Student: The target is a PLP-dependent transferase from Coriobacteriales, and the binder is a nanobody.

Target sequence: MTVSNDNNLGPLLPAGGGGPSLSALAALRRETDVAVWRRVSDVAQTCAKYLTCHPAVLAVRYPGLTTDASYQEASCTLEGGFGPLVDVCLARDGSWMRYDARHAIGDAREEVLRLERALGTL

Starting nanobody: AVQLQASGGGFVQPGGSLRLSCAASGFTSSIKSMGWFRQAPGKEREFVSAIWLKLDYTYYADSVKGRFTISRDNSKNTVYLQMNSLRAEDTATYYCAASRYYSLKSRVYQYWGQGTQVTVSS

Backbone model:
């Protein structure tokens, strides 16, 4: 029996796709305290690395991944971290979702566990 | 190919301890997760504990938290499960498993050991 519930994706929210833009991240950076930016960037980096090695995920967009097309430019233009936004393409239907580390309710370890629980339903 | 050899099972009285070992051999460089699952007669195989090797995070089922500890030998491809304060309900066949993905779901683990019996009875 398979019961699908799209609302049971935990911290992942529907997104329009296309990945986080560097200009949008720069705007968020200007509005964010340096220590907060570093913290959410560290959480997002860990979540992004986790997501790249998950069978429910077709693709990940995060400028802190060395394989991401934005990495080179982001590494030169974003200081203190690559920001809180990780875009994820789900294997089940190709839809894009966004993880936003500004809404984290725990540290990186707890956040990847939350993602595992959500992705485990797929 | 990866082969897993589990050992360390046995008979123990309630409150006792056992230490399970799982040695991995073959091409292990792609392995992201190693862990333990268990299955009692007539029940579904259930998650016990896992270590996500590159992220260095450990996870436990709620039923074993505080009693079991997963660890690894960094110089060897060996994972251990220290089981303390054992209870009758811990009686099961314990399977070591490994995955190319970060996950706690048994269906995502590609490599499985033969299992080792743990029996807790007075």
């Amino acid at each position: 029996m398979t019961v699908s519930n799209d609302n049971n994706l935990g911290p992942l929210l529907p997104a329009g796709g296309g990945g986080p833009s560097l200009s949008a991240l720069a705007a968020l950076r200007r509005e964010t305290d340096v220590a907060v930016w570093r913290r959410v960037s560290d959480v997002a980096q860990t979540c992004a690395k986790y997501l790249t090695c998950h069978p429910a995920v077709l693709a990940v967009r995060y400028p802190g991944l060395t394989t991401d097309a934005s990495y080179q430019e982001a590494s030169c233009t974003l200081e203190g971290g690559f920001g809180p936004l990780v875009d994820v393409c789900l294997a089940r239907d190709g839809s894009w979702m966004r993880y936003d580390a500004r809404h984290a309710i725990g540290d990186a370890r707890e956040e990847v566990l939350r993602l595992e629980r959500a992705l485990g339903t797929l | 190919a990866v082969q897993l050899q589990a050992s360390g099972g046995g008979f123990v009285q309630p409150g006792g301890s056992l230490r399970l070992s799982c040695a991995a051999s073959g091409f292990t460089s792609s392995i992201k997760s190693m862990g333990w699952f268990r299955q009692a007669p007539g029940k579904e195989r259930e998650f016990v504990s896992a270590i996500w090797l590159k992220l260095d995070y450990t996870y436990y089922a709620d039923s074993v938290k505080g009693r079991f500890t997963i660890s690894r030998d960094n110089s060897k491809n060996t994972v251990y499960l220290q089981m303390n304060s054992l209870r009758a309900e811990d009686t099961a066949t314990y399977y070591c498993a490994a995955s190319r993905y970060y996950s706690l779901k048994s269906r995502v683990y590609q490599y499985w050991g033969q299992g080792t019996q743990v029996t807790v009875s007075s």

How do they sit together?

Tutor: Every structure and binding effect here is computed, not measured. Numbering runs sequentially along each chain, without an antibody scheme.

The binder's CDR2 loop lies against helices, with Trp52, Leu55, Tyr57 and Tyr59 covering a patch around target Tyr50, Arg109 and Val112. In CDR3, Tyr101 and Tyr102 meet the target loop from Cys53 to Pro55, while Ser103 and the backbone of Leu104 hydrogen-bond to target Glu116.

Student: What does K54G do in CDR2?

Tutor: Binder Lys54 has no steady contact with the target. With glycine, predicted binding is stronger, and this mutant becomes the running best. Gly54 only grazes target Lys49, and binder Arg107 loses its hydrogen bond to the backbone of target Gly120. Removing a positive charge near Lys49 may help, as may glycine's backbone freedom.

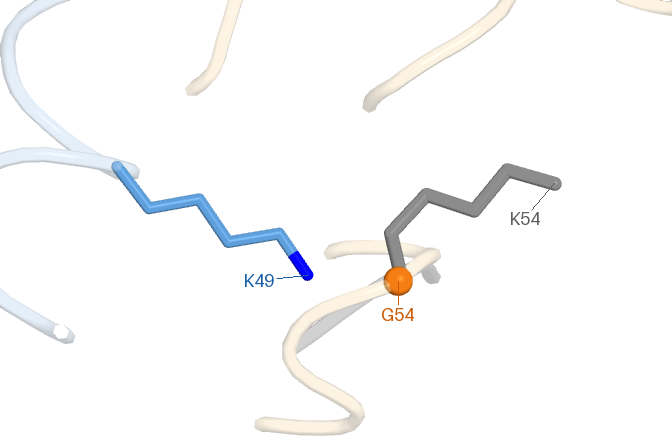
K54G beside target Lys49, with the old side chain in gray, the new residue in orange and the target in blue. Here and below, any dashes link polar atoms that lie close in one sampled model; the text goes by what most predictions agree on, which may be fewer bonds.

Student: And K105L, in CDR3?

Tutor: Binder Lys105 rests against target Gly120. The mutant is predicted to bind far more tightly, so the change is kept. Leu105 also rests on Gly120, and the hydrogen bond from binder Arg107 returns. Glycine leaves the helix surface exposed, and leucine probably covers it better than a flexible, charged lysine.

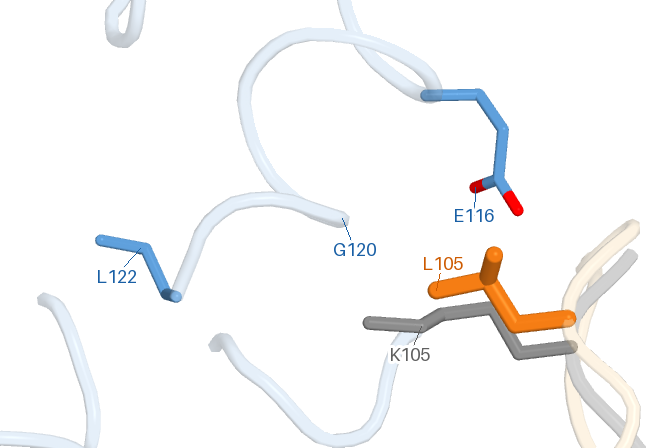
K105L with target Glu116, Gly120 and Leu122.

Student: What about L105T at the same position?

Tutor: This replaces the leucine lying on target Gly120. Predicted binding is weaker, and leucine stays. Thr105 merely brushes target Glu116, and both the packing on Gly120 and binder Arg107's bond to it disappear. Threonine seems too short to reach.

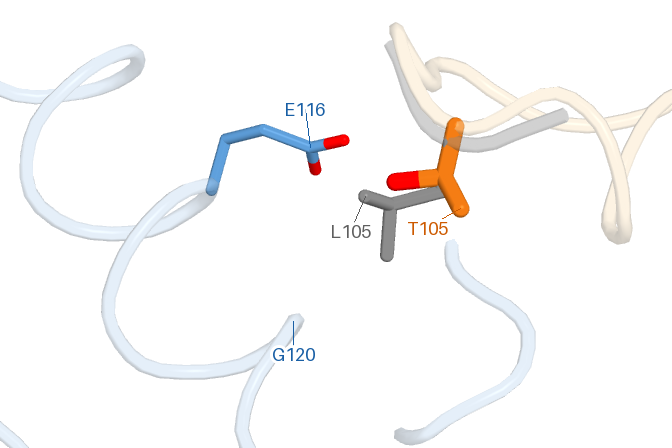
L105T with target Glu116 and Gly120.

Student: How does Y57W fare?

Tutor: Binder Tyr57 nestles among target Thr46, Ala108, Arg109 and Val112. Tryptophan makes predicted binding much weaker. It touches the same residues, but binder Leu55 loses contact with target Tyr50, suggesting that the larger ring disturbs the neighboring packing.

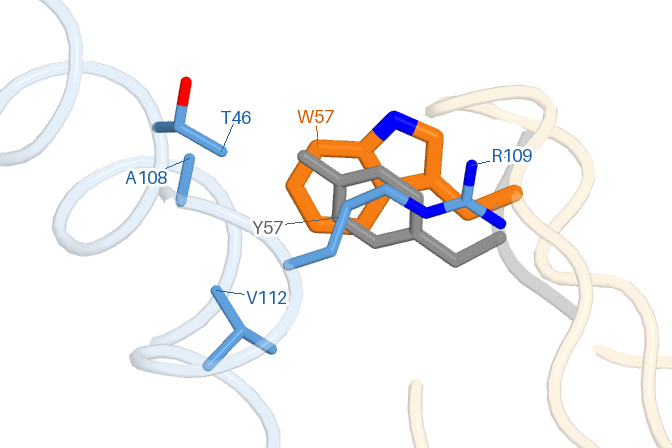
Y57W among target Thr46, Ala108, Arg109 and Val112.

Student: What happens with Y101F?

Tutor: Binder Tyr101 lies across target Cys53, His54 and Pro55. Predicted binding is about the same, so the running best keeps tyrosine. Phenylalanine makes the same contacts, which suggests that the hydroxyl adds little.

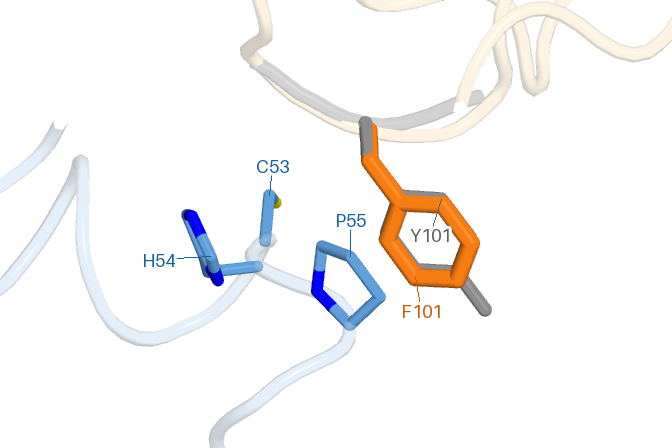
Y101F with target Cys53, His54 and Pro55.

Student: And S33A, in CDR1?

Tutor: Binder Ser33 makes no lasting target contact. The change leaves predicted binding essentially level and is not carried forward. Alanine does not engage the target either, which probably explains the indifference.

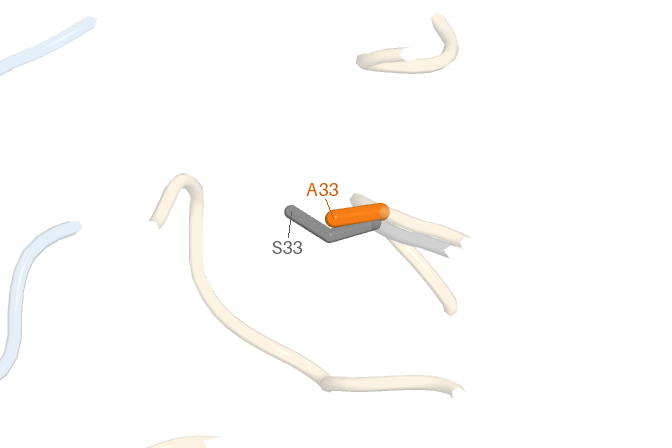
S33A, with no target residue near enough to draw.

Student: What does Y101E do?

Tutor: It replaces the binder's ring on the target loop from Cys53 to Pro55. This mutant is predicted to bind far more weakly, and it cannot be placed reliably on the target. Since phenylalanine serves here, the loop likely needs a broad nonpolar face, which charged glutamate lacks.

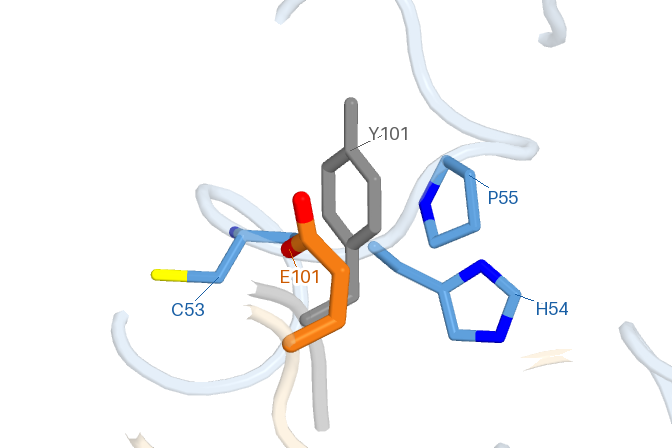
Y101E with target Cys53, His54 and Pro55.

Student: How about S103D?

Tutor: Binder Ser103 hydrogen-bonds to target Glu116. With aspartate, predicted binding is much weaker. No trustworthy pose emerges, but a plausible cause is that a hydrogen-bond donor gives way to a negative charge beside an already negative glutamate.

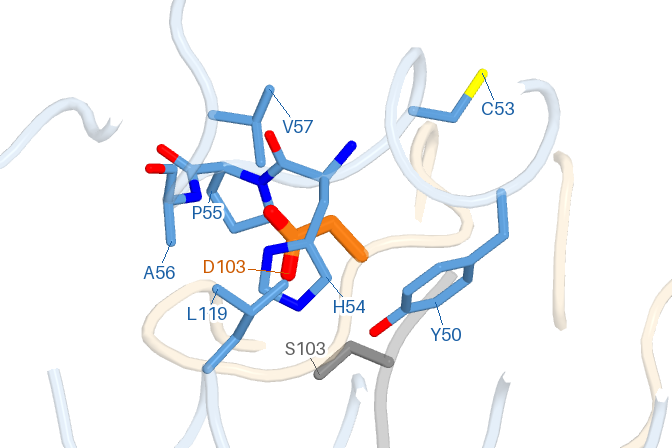
S103D overlaid on the running best's pose, with target residues including Tyr50, Cys53, His54 and Leu119.

Student: Back in CDR2, what comes of W52M?

Tutor: Binder Trp52 presses against target Tyr50, Val112 and Glu116. Predicted binding is far stronger with methionine, which joins Gly54 and Leu105 in the running best. Met52 keeps Tyr50 and Val112 but no longer touches Glu116. The contacts alone do not explain the gain; perhaps a slim, flexible chain fits the nonpolar patch without crowding the glutamate.

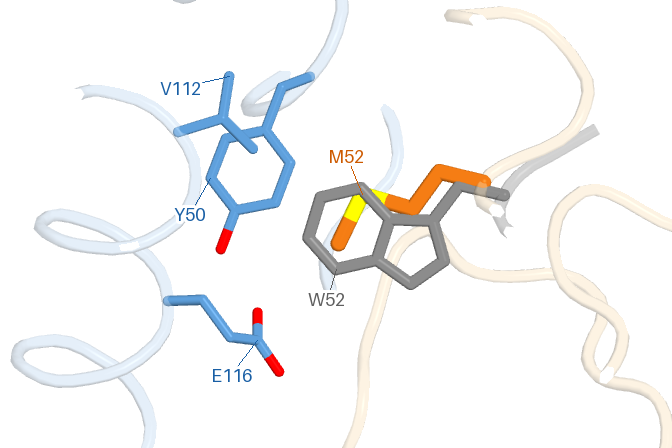
W52M with target Tyr50, Val112 and Glu116.

Student: What about Y57E?

Tutor: Binder Tyr57 still sits among target Thr46, Ala108, Arg109 and Val112. The mutant is predicted to bind much more weakly, with no dependable placement. Glutamate might look like a partner for Arg109, but taken with the tryptophan result, this site appears to prefer an uncharged ring of tyrosine's size.

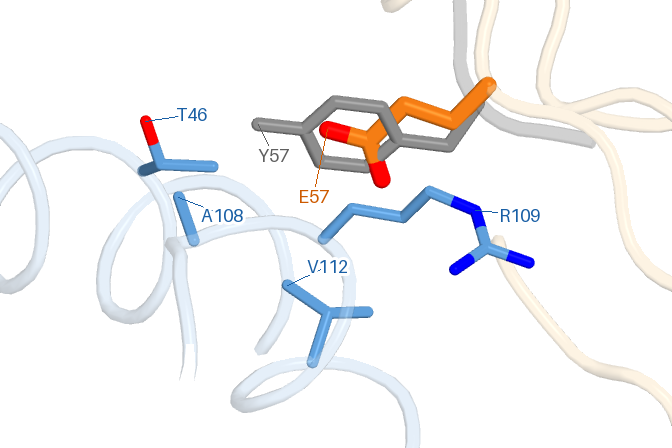
Y57E overlaid on the running best's pose, with target Thr46, Ala108, Arg109 and Val112.

Student: And Y59D?

Tutor: Binder Tyr59 leans on target Arg109 and Leu113 and hydrogen-bonds to the Arg109 backbone. Aspartate gives far weaker predicted binding, and the arrangement of the complex becomes uncertain. A short, charged side chain presumably supplies neither the ring's packing nor the hydroxyl's bond.

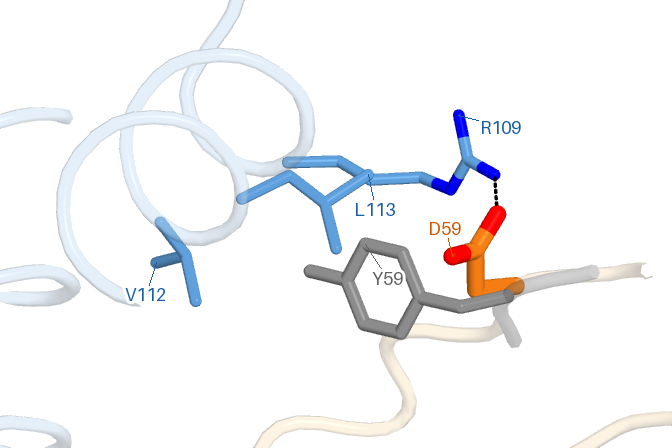
Y59D with target Arg109, Val112 and Leu113.

Student: What is the effect of K32L?

Tutor: Binder Lys32 touches target Cys53. Predicted binding hardly moves, so lysine remains. Leu32 also touches Cys53, while binder Tyr101 loses its contact with that residue. The lysine's charge seems unimportant here.

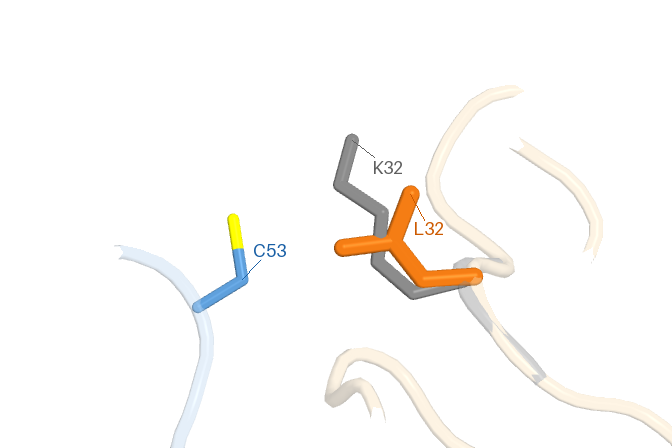
K32L beside target Cys53.

Student: How does L104F turn out?

Tutor: Binder Leu104 sits against target Glu116 and bonds to it through its own backbone. The mutant is predicted to bind far more weakly. Phe104 keeps both interactions and adds contact with target Leu113, so the contacts do not account for the drop. The rigid ring may strain the fit.

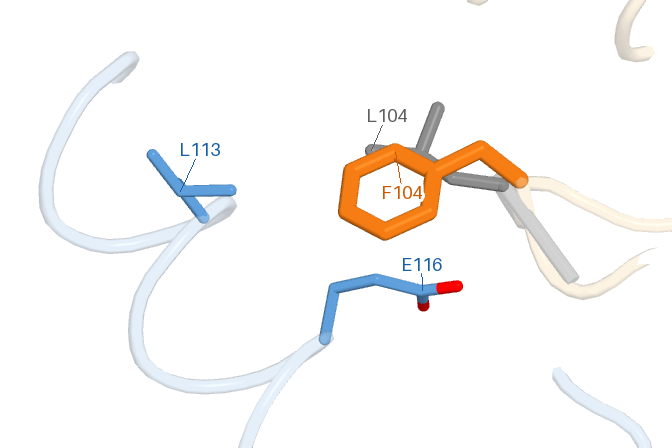
L104F with target Leu113 and Glu116.

Student: And R100F?

Tutor: Binder Arg100 only skims target Cys53. There is no appreciable difference in predicted binding, and arginine stays. Phe100 finds no steady partner on the target, so its nonpolar surface probably goes unused.

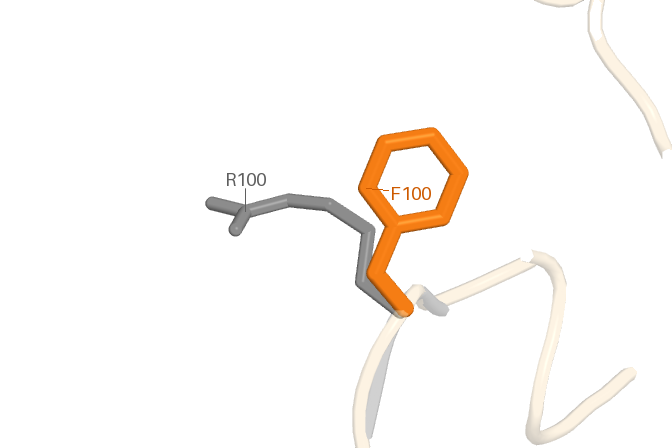
R100F, with no target residue close enough to show.

Student: What does S103A do?

Tutor: It removes the binder hydroxyl that bonds to target Glu116. Predicted binding is much weaker, and the mutant has no reliable pose. Alanine adds neither bulk nor charge, so losing the hydroxyl looks costly in itself, and may explain part of the aspartate result too.

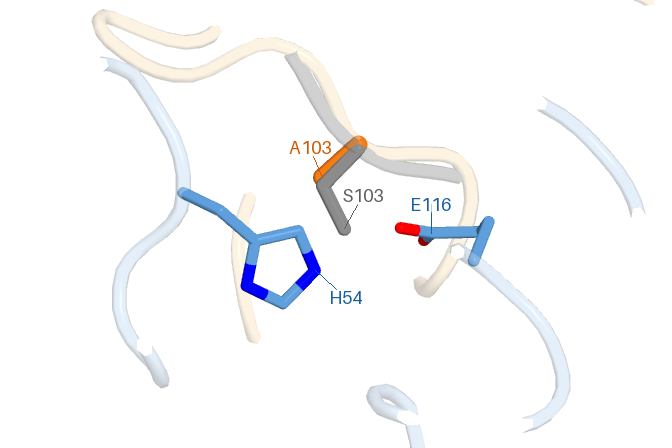
S103A with target His54 and Glu116.

Student: Which design comes out best overall?

Tutor: The one carrying K54G, K105L and W52M: AVQLQASGGGFVQPGGSLRLSCAASGFTSSIKSMGWFRQAPGKEREFVSAIMLGLDYTYYADSVKGRFTISRDNSKNTVYLQMNSLRAEDTATYYCAASRYYSLLSRVYQYWGQGTQVTVSS

It is predicted to bind far more tightly than the start. In its confidently modeled interface, the binder's Gly54 backbone hydrogen-bonds to target Lys49, and binder Leu55 meets both Lys49 and Tyr50.

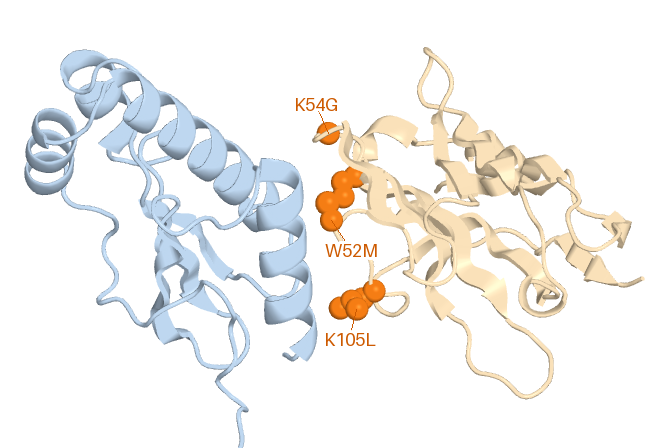
The whole final complex, with the target pale blue, the binder pale orange and the side chains that differ from the start as orange spheres.

Student: So what does this target want from a binder?

Tutor: The predictions favor well-sized packing groups around a few hydrogen bonds. In the binder's CDR2, that means flexible methionine at 52 against target Tyr50 and Val112, glycine at 54 beside target Lys49, and tyrosines at 57 and 59 around target Arg109. In CDR3, they favor an aromatic ring at 101, serine at 103 to bond with target Glu116, and leucines at 104 and 105. Binder Thr58 and Tyr102 add backbone hydrogen bonds, though no mutant tests them.

The predictions argue against acidic residues at binder positions 57, 59, 101 and 103, losing the Ser103 hydroxyl, and extra bulk at 57 or 104. The changes tried at 32, 33 and 100 make little computed difference.